Q: The target is a carboxymuconolactone decarboxylase-like domain-containing protein from Alteromonadales: MSTRIDQNDVYRLAPRILKNLTGLSEQSSASPFGASLIGLIRLRVSQINGCAFCMHMHAAELRAEGELQERLDILATWREVPDAFSAAEQSALHWAETLTTVTDGVTDADFAVVSDVFDKQAIVELTTIILEINSWNRISIGFGFVPEMTHQ

The starting minibinder is: DRLEALDEFEDDFQRAAGGNPQFAYQVAYILRNFVRNGGTPDDLEEFYDAIYDAFFDDDDIDSTIDTLFDALADFLYEQFGIDVR

Computed backbone of the complex, before any changes:
Amino acid sequence: MSTRIDQNDVYRLAPRILKNLTGLSEQSSASPFGASLIGLIRLRVSQINGCAFCMHMHAAELRAEGELQERLDILATWREVPDAFSAAEQSALHWAETLTTVTDGVTDADFAVVSDVFDKQAIVELTTIILEINSWNRISIGFGFVPEMTHQ
Amino acid sequence: DRLEALDEFEDDFQRAAGGNPQFAYQVAYILRNFVRNGGTPDDLEEFYDAIYDAFFDDDDIDSTIDTLFDALADFLYEQFGIDVR
């Protein structure tokens, strides 16, 4: 089954998608979020949305940066294994899940989970990461981009 | 062969792109698809021209973006004979 609009055409027809999304989650020097945490957020959001293209990409990125395979294996169930993830990771993952399933609602209690750990600046910067990856997921799923698997 | 050159290019391109892998992965994926499935050189040229115009639309480009587009232009010339300069 072919793609709906080929990836090169998607970005040829609207090249500012690449430009503006690439920069959307750029972190200020005040940001507490390092590459490991950002990668985990991007992977988790991609899992929730079912974006194989982005899951493959971000899992490979995390492994290349030295992330433990067993943490990747249980990321989708991080709530069941709290000792495997830091308080900052748990708080950020909660916010990422909340905003990805936004049609389920966002409560004051949801916000408190993230605001107990992060200040206003960090929460908004975390939100840019979540917005960006959700947008990449929608493009990839909507136009049918599938990952190239390394096993043949 | 071309796929081996692309693997090498992708590694270097990812490294040059820094902390957000989406741009480099998306571009490399497009190139790999053309190598494997045989797109037309005009399609690659049109893709490059469109994204180049968008990224170089104003004067706040950092050297990282400049380097990435130079590497992409070199790869297109070397592997497909496409001259985008």
């Amino acid at each position: 089954m072919s793609t709906r609009i080929d990836q090169n055409d998607v970005y040829r027809l609207a090249p500012r998608i690449l430009k503006n999304l690439t920069g959307l989650s750029e972190q200020s020097s005040a940001s507490p979020f390092g590459a490991s945490l950002i990668g985990l957020i991007r992977l988790r959001v991609s899992q929730i949305n079912g974006c194989a293209f982005c899951m493959h990409m971000h899992a490979a990125e995390l492994r290349a940066e030295g992330e433990l395979q067993e943490r990747l294996d249980i990321l989708a169930t991080w709530r069941e294994v709290p000792d495997a993830f830091s308080a900052a990771e748990q708080s950020a993952l909660h916010w990422a899940e909340t905003l990805t399933t936004v049609t389920d609602g966002v409560t004051d209690a949801d916000f408190a989970v993230v605001s107990d750990v992060f200040d206003k600046q960090a929460i908004v910067e975390l939100t840019t990461i979540i917005l960006e990856i959700n947008s990449w997921n929608r493009i990839s799923i909507g136009f049918g981009f599938v990952p190239e698997m390394t096993h043949q | 062969d071309r796929l081996e050159a692309l693997d090498e290019f992708e590694d270097d391109f990812q490294r040059a792109a820094g902390g957000n892998p989406q741009f480099a992965y998306q571009v490399a994926y497009i190139l790999r698809n053309f190598v494997r499935n045989g797109g037309t050189p005009d399609d690659l040229e049109e893709f490059y021209d469109a994204i180049y115009d968008a990224f170089f639309d104003d004067d706040d480009i950092d050297s990282t973006i400049d380097t990435l587009f130079d590497a992409l232009a070199d790869f297109l010339y070397e592997q497909f004979g496409i001259d985008v300069r």

A: All structures and binding outcomes here come from computation rather than experiment.

Q: Binder Y25, in helix 2, rests against target M57. Is Y25I predicted to enhance affinity?

A: No, to diminish it. Isoleucine still touches M57, but binder N20 loses its hydrogen bond to the backbone of target T22. A shorter, branched side chain may fit this surface less well.

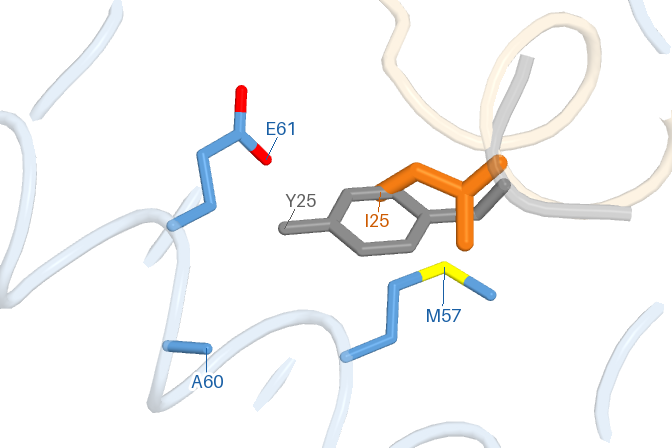
Y25I near target M57, A60 and E61, with the old side chain gray, the new one orange and target residues blue. Throughout, dashed lines are the polar contacts of just the one model drawn; only those that persist from model to model count as bonds in the text.

Q: Binder Q26 hydrogen-bonds to target Q7 and Y11 and packs against Y11, L18, F53 and W136. Is Q26I worth synthesizing for tighter binding?

A: No, it is expected to bind worse. Isoleucine keeps Y11, L18 and W136 but loses F53 and the hydrogen bonds. Despite its aromatic lining, this site seems to need a polar tip.

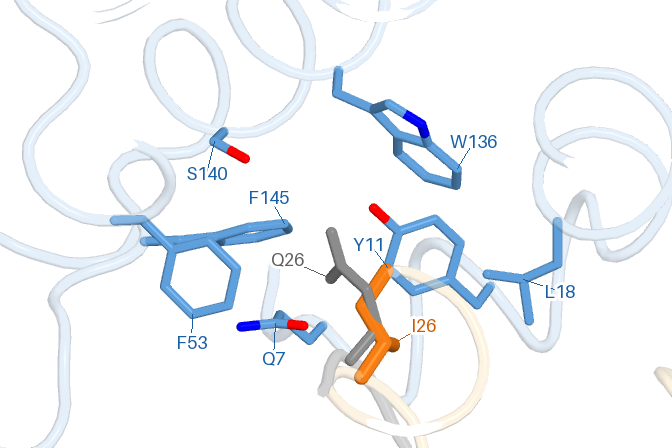
Q26I among target Q7, Y11, L18, F53 and W136.

Q: Binder Q22 touches target M57, H58 and W136, hydrogen-bonding to H58. Can Q22L be regarded as beneficial?

A: No, it is predicted to be highly detrimental. Leucine contacts R42, H58 and W136, giving up M57 and the hydrogen bond. A nonpolar group may sit poorly beside arginine and histidine.

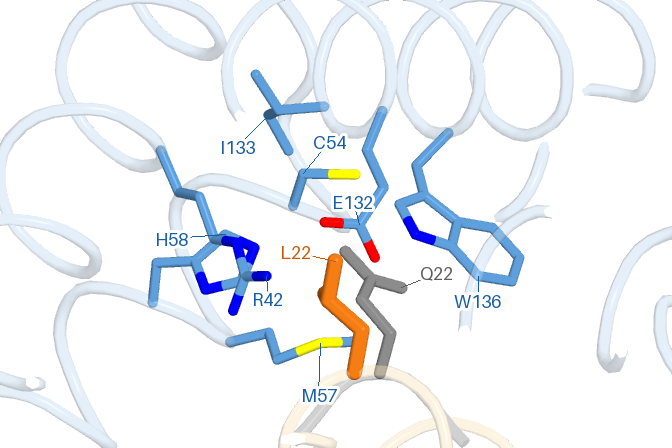
Q22L near target R42, M57, H58 and W136.

Q: Binder I30 lies against target Q7 and N8. Does I30Q enhance modelled affinity?

A: No, modelled affinity falls. Glutamine touches only N8, and binder Q26 loses its hydrogen bond to target Y11. Isoleucine's bulk may help seat the helix.

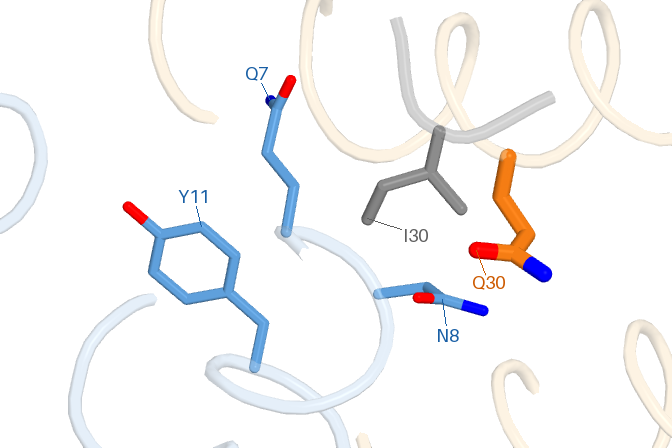
I30Q beside target Q7, N8 and Y11.

Q: Q22E alters the binder glutamine bonded to target H58, while Y29F alters a tyrosine that touches target Q7, F53 and V146 and bonds to V146's backbone. Is the pair worth making?

A: No, it is predicted to bind worse. E22 retains the H58 bond. F29, lacking a hydroxyl, loses the backbone bond and contacts F53, P147 and E148. Either replacement could be responsible.

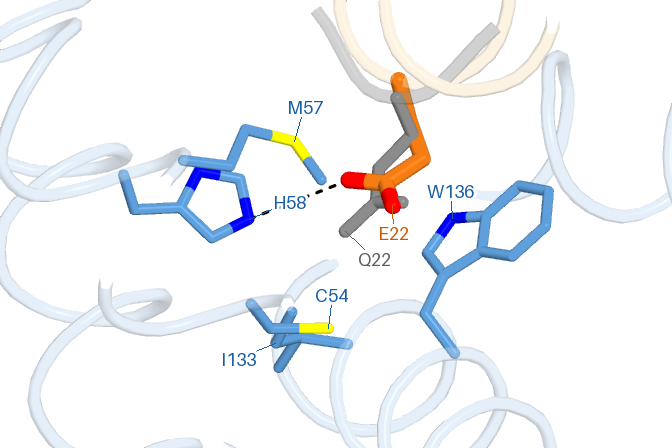
Q22E near target M57, H58 and W136.

Q: Binder R32 packs against target E148 in a salt bridge. Is R32N beneficial?

A: No, it is predicted to be very harmful. The binder has no reliable modelled placement, so its contacts are unknown. Short, neutral asparagine presumably cannot replace arginine's reach and charge.

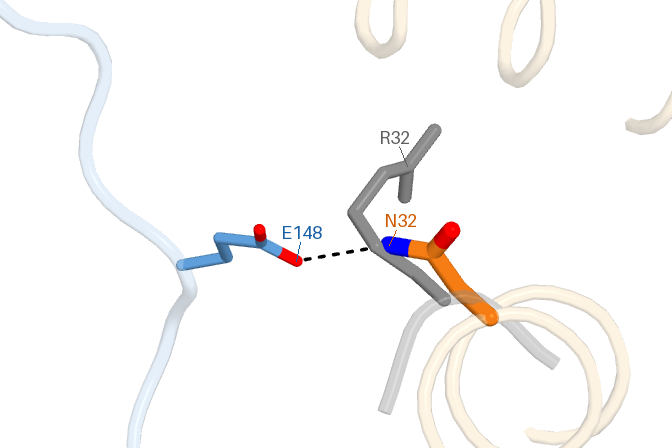
R32N with target E148.

Q: Binder D57 forms a salt bridge with target R16, and loop residue D62 has no consistent partner. Do D57E and D62S together enhance affinity?

A: Yes, predicted affinity rises greatly, and this design becomes the parent sequence. E57 keeps the bridge, S62 hydrogen-bonds to target E26, and the binder's G19 and N20 gain contacts with target S29, S25 and E26. Removing a negative charge near E26 may help, but neither replacement is tested alone.

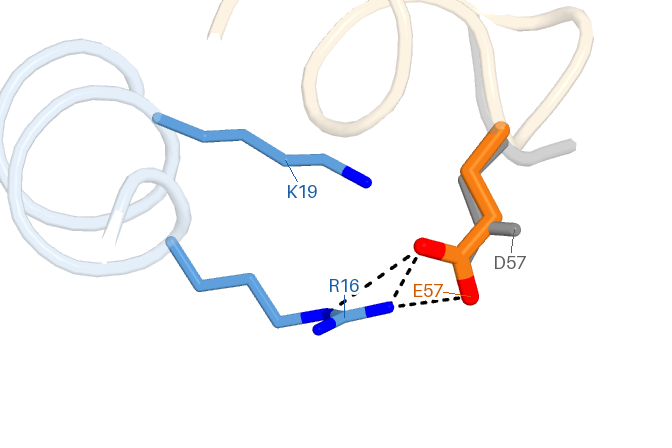
D57E beside target R16 and K19.

Q: Binder Y29 now touches target Q7, F53, F145 and V146, still bonding to V146's backbone. Is Y29N worth synthesizing?

A: Yes, it is expected to bind better and joins the parent sequence. Asparagine hydrogen-bonds to Q7 and keeps F53, while letting go of F145 and V146. A small amide may suit Q7 better than a bulky ring does.

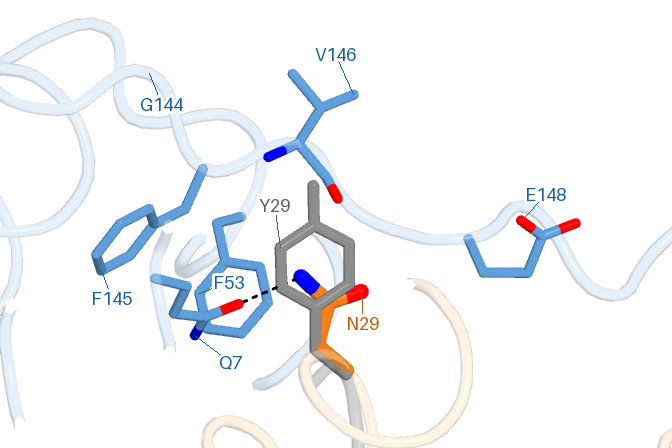
Y29N near target Q7, F53, F145 and V146.

Q: Binder F55, in helix 3, covers target L18, K19 and T22. Does F55M benefit engagement?

A: No, the prediction is strongly unfavorable. Methionine keeps L18 and K19 but misses T22, and hydrogen bonds from binder G19 to target R42 and binder Y25 to target E61 disappear. A broad, rigid ring probably braces this patch better.

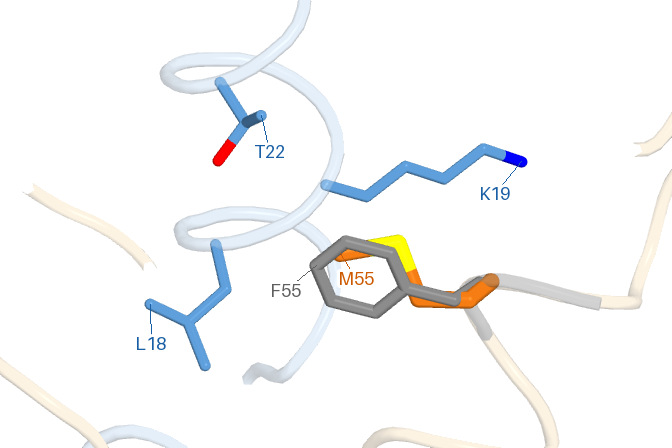
F55M against target L18, K19 and T22.

Q: Binder loop residue N20 touches target S25 and E26. Does N20S enhance affinity?

A: No, predicted affinity is comparable, and the parent sequence keeps N20. Serine touches only E26, suggesting that the S25 contact contributes little.

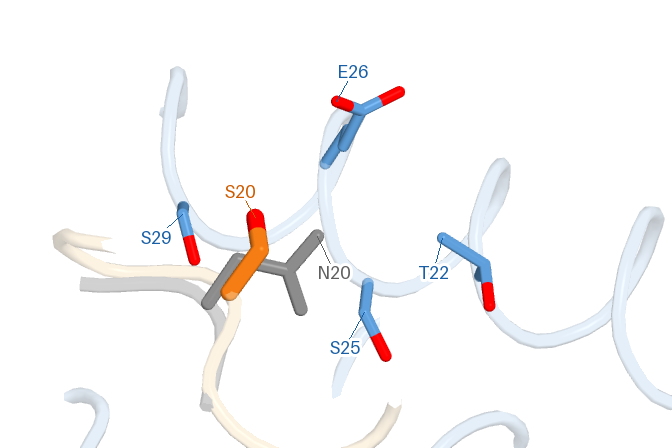
N20S near target T22, S25, E26 and S29.

Q: In the parent sequence, binder Q22 touches just target M57 and W136. Is Q22M worth making?

A: No, weaker binding is expected. Methionine keeps those neighbors, but binder G19 and Y25 lose their bonds to target R42 and E61. The local contacts offer no clear explanation.

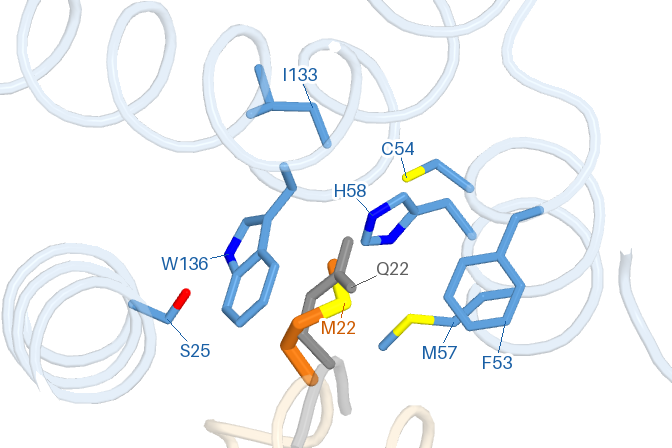
Q22M near target M57, H58 and W136.

Q: Can Q22I, at that same site against target M57 and W136, be considered beneficial?

A: No, it is predicted to be detrimental. Isoleucine adds contacts with R42 and H58, yet the same G19 and Y25 bonds vanish. With leucine and methionine also faring worse, this partly polar site seems to prefer an amide.

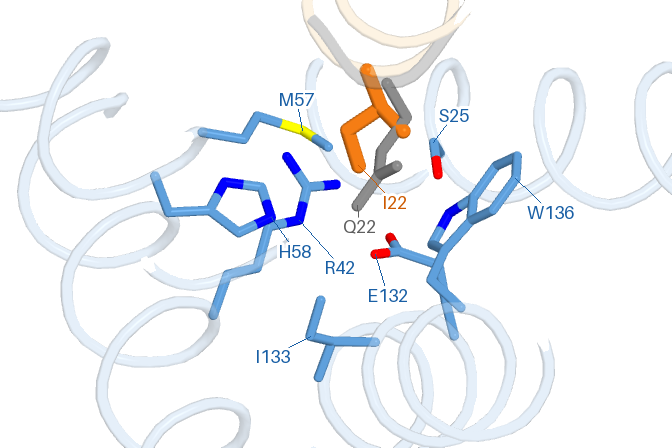
Q22I among target R42, M57, H58 and W136.

Q: Binder G19 bonds through its backbone to target S29 and R42, and binder F55 covers target L18, K19 and T22. Does G19L with F55M enhance affinity?

A: No, computed affinity drops sharply. L19 has no stable contact, and M55 touches only K19. Leucine may disturb a loop shape that glycine allows, but F55M is already very damaging alone, so G19L's share is unclear.

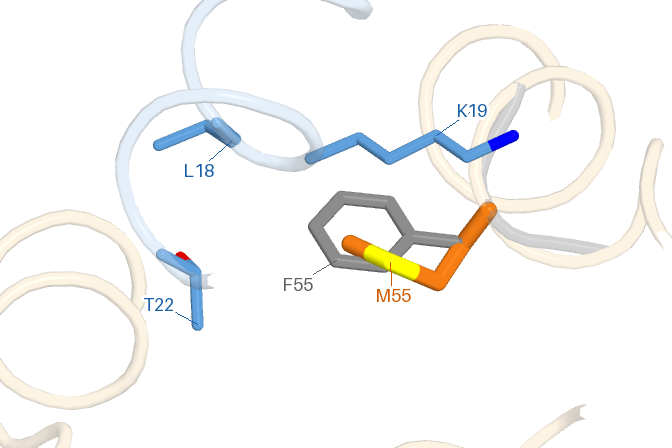
F55M beside target L18, K19 and T22.

Q: Binder I30 still rests on target Q7 and N8. Is I30A worth synthesizing?

A: No, it is expected to bind much worse. Alanine touches the same residues, but binder F47 loses target Y11, and other packing slips too. As with glutamine, the likely problem is the loss of hydrophobic bulk.

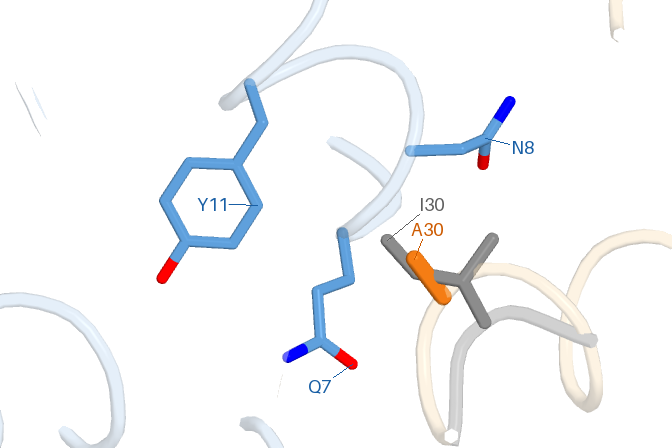
I30A near target Q7, N8 and Y11.

Q: Binder Q26 now hydrogen-bonds to target Q7, Y11 and S140 amid aromatic rings, and binder F34 touches target N8. Is Q26L with F34E beneficial?

A: No, the pair is predicted to be severely detrimental. L26 packs against L18, F53 and W136 without hydrogen bonds, while E34 bonds to N8. The lost Q26 network is a plausible cause, given Q26I, though F34E may contribute.

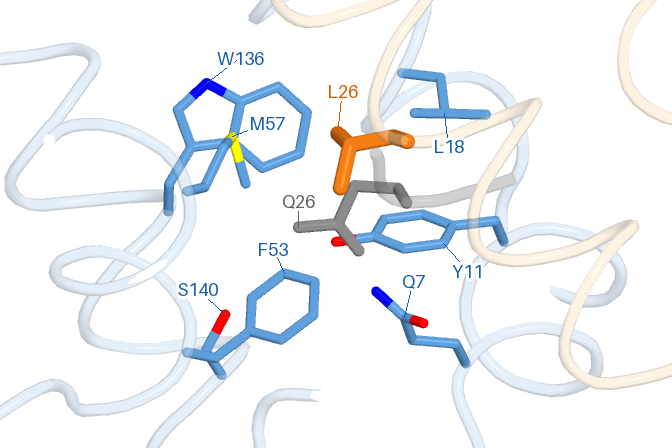
Q26L among target Q7, Y11, L18, F53, W136 and S140.

Q: Binder D58 forms a salt bridge with target K19, and binder S62 bonds to target E26. Does D58S with S62K enhance affinity?

A: No, predicted affinity is far lower. S58 only grazes K19, and K62 finds no steady partner, even though its charge could complement E26. Binder G19 also loses its backbone bonds. The replacements' effects cannot be separated.

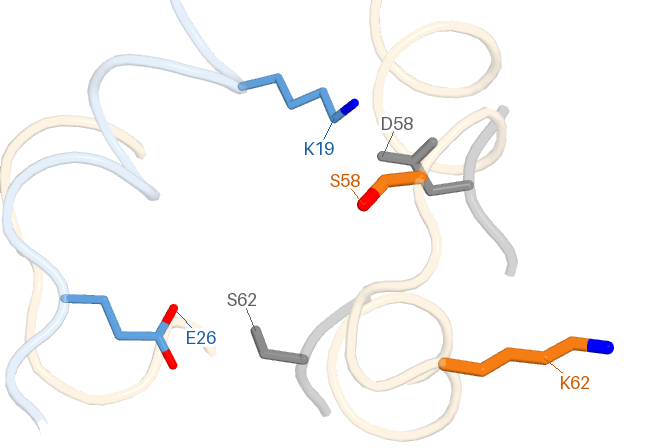
D58S and S62K with target K19 and E26.

Q: Which design is best overall?

A: The one carrying D57E, D62S and Y29N, predicted to bind far better than the starting design: DRLEALDEFEDDFQRAAGGNPQFAYQVANILRNFVRNGGTPDDLEEFYDAIYDAFFEDDDISSTIDTLFDALADFLYEQFGIDVR

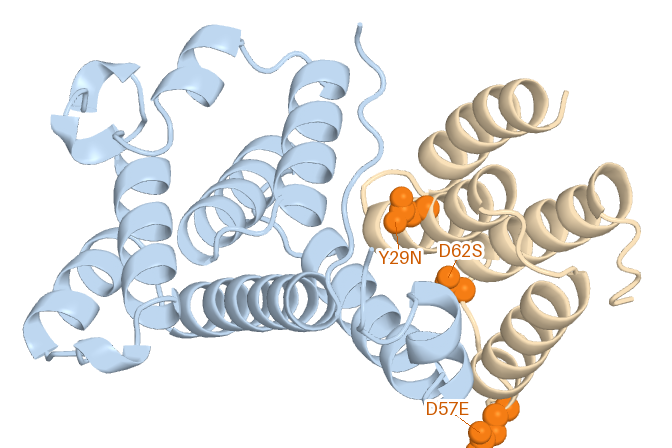
The final complex, with the target pale blue, the binder pale orange and changed side chains as orange spheres.

Q: What does this target want from a binder?

A: Along binder helix 2, the predictions favor well-placed amides: Q26 bonding to target Q7, Y11 and S140, N29 bonding to Q7, and Q22 beside M57 and W136. They also favor large side chains at binder Y25, against target M57 and E61, and I30, against Q7 and N8, with positive R32 reaching toward target E148. In helix 3, they favor aromatic F55 over target L18, K19 and T22.

Evidence from paired replacements is less certain, but supports acidic binder residues 57 and 58 facing target R16 and K19, and serine at 62 facing target E26. Glycine at binder position 19 is the cautious choice, while position 20 tolerates serine.

The predictions argue against hydrophobic replacements at binder positions 22 and 26, shrinking 25, 30 or 32, and removing the ring at 55. Touching more target residues does not by itself improve predicted binding.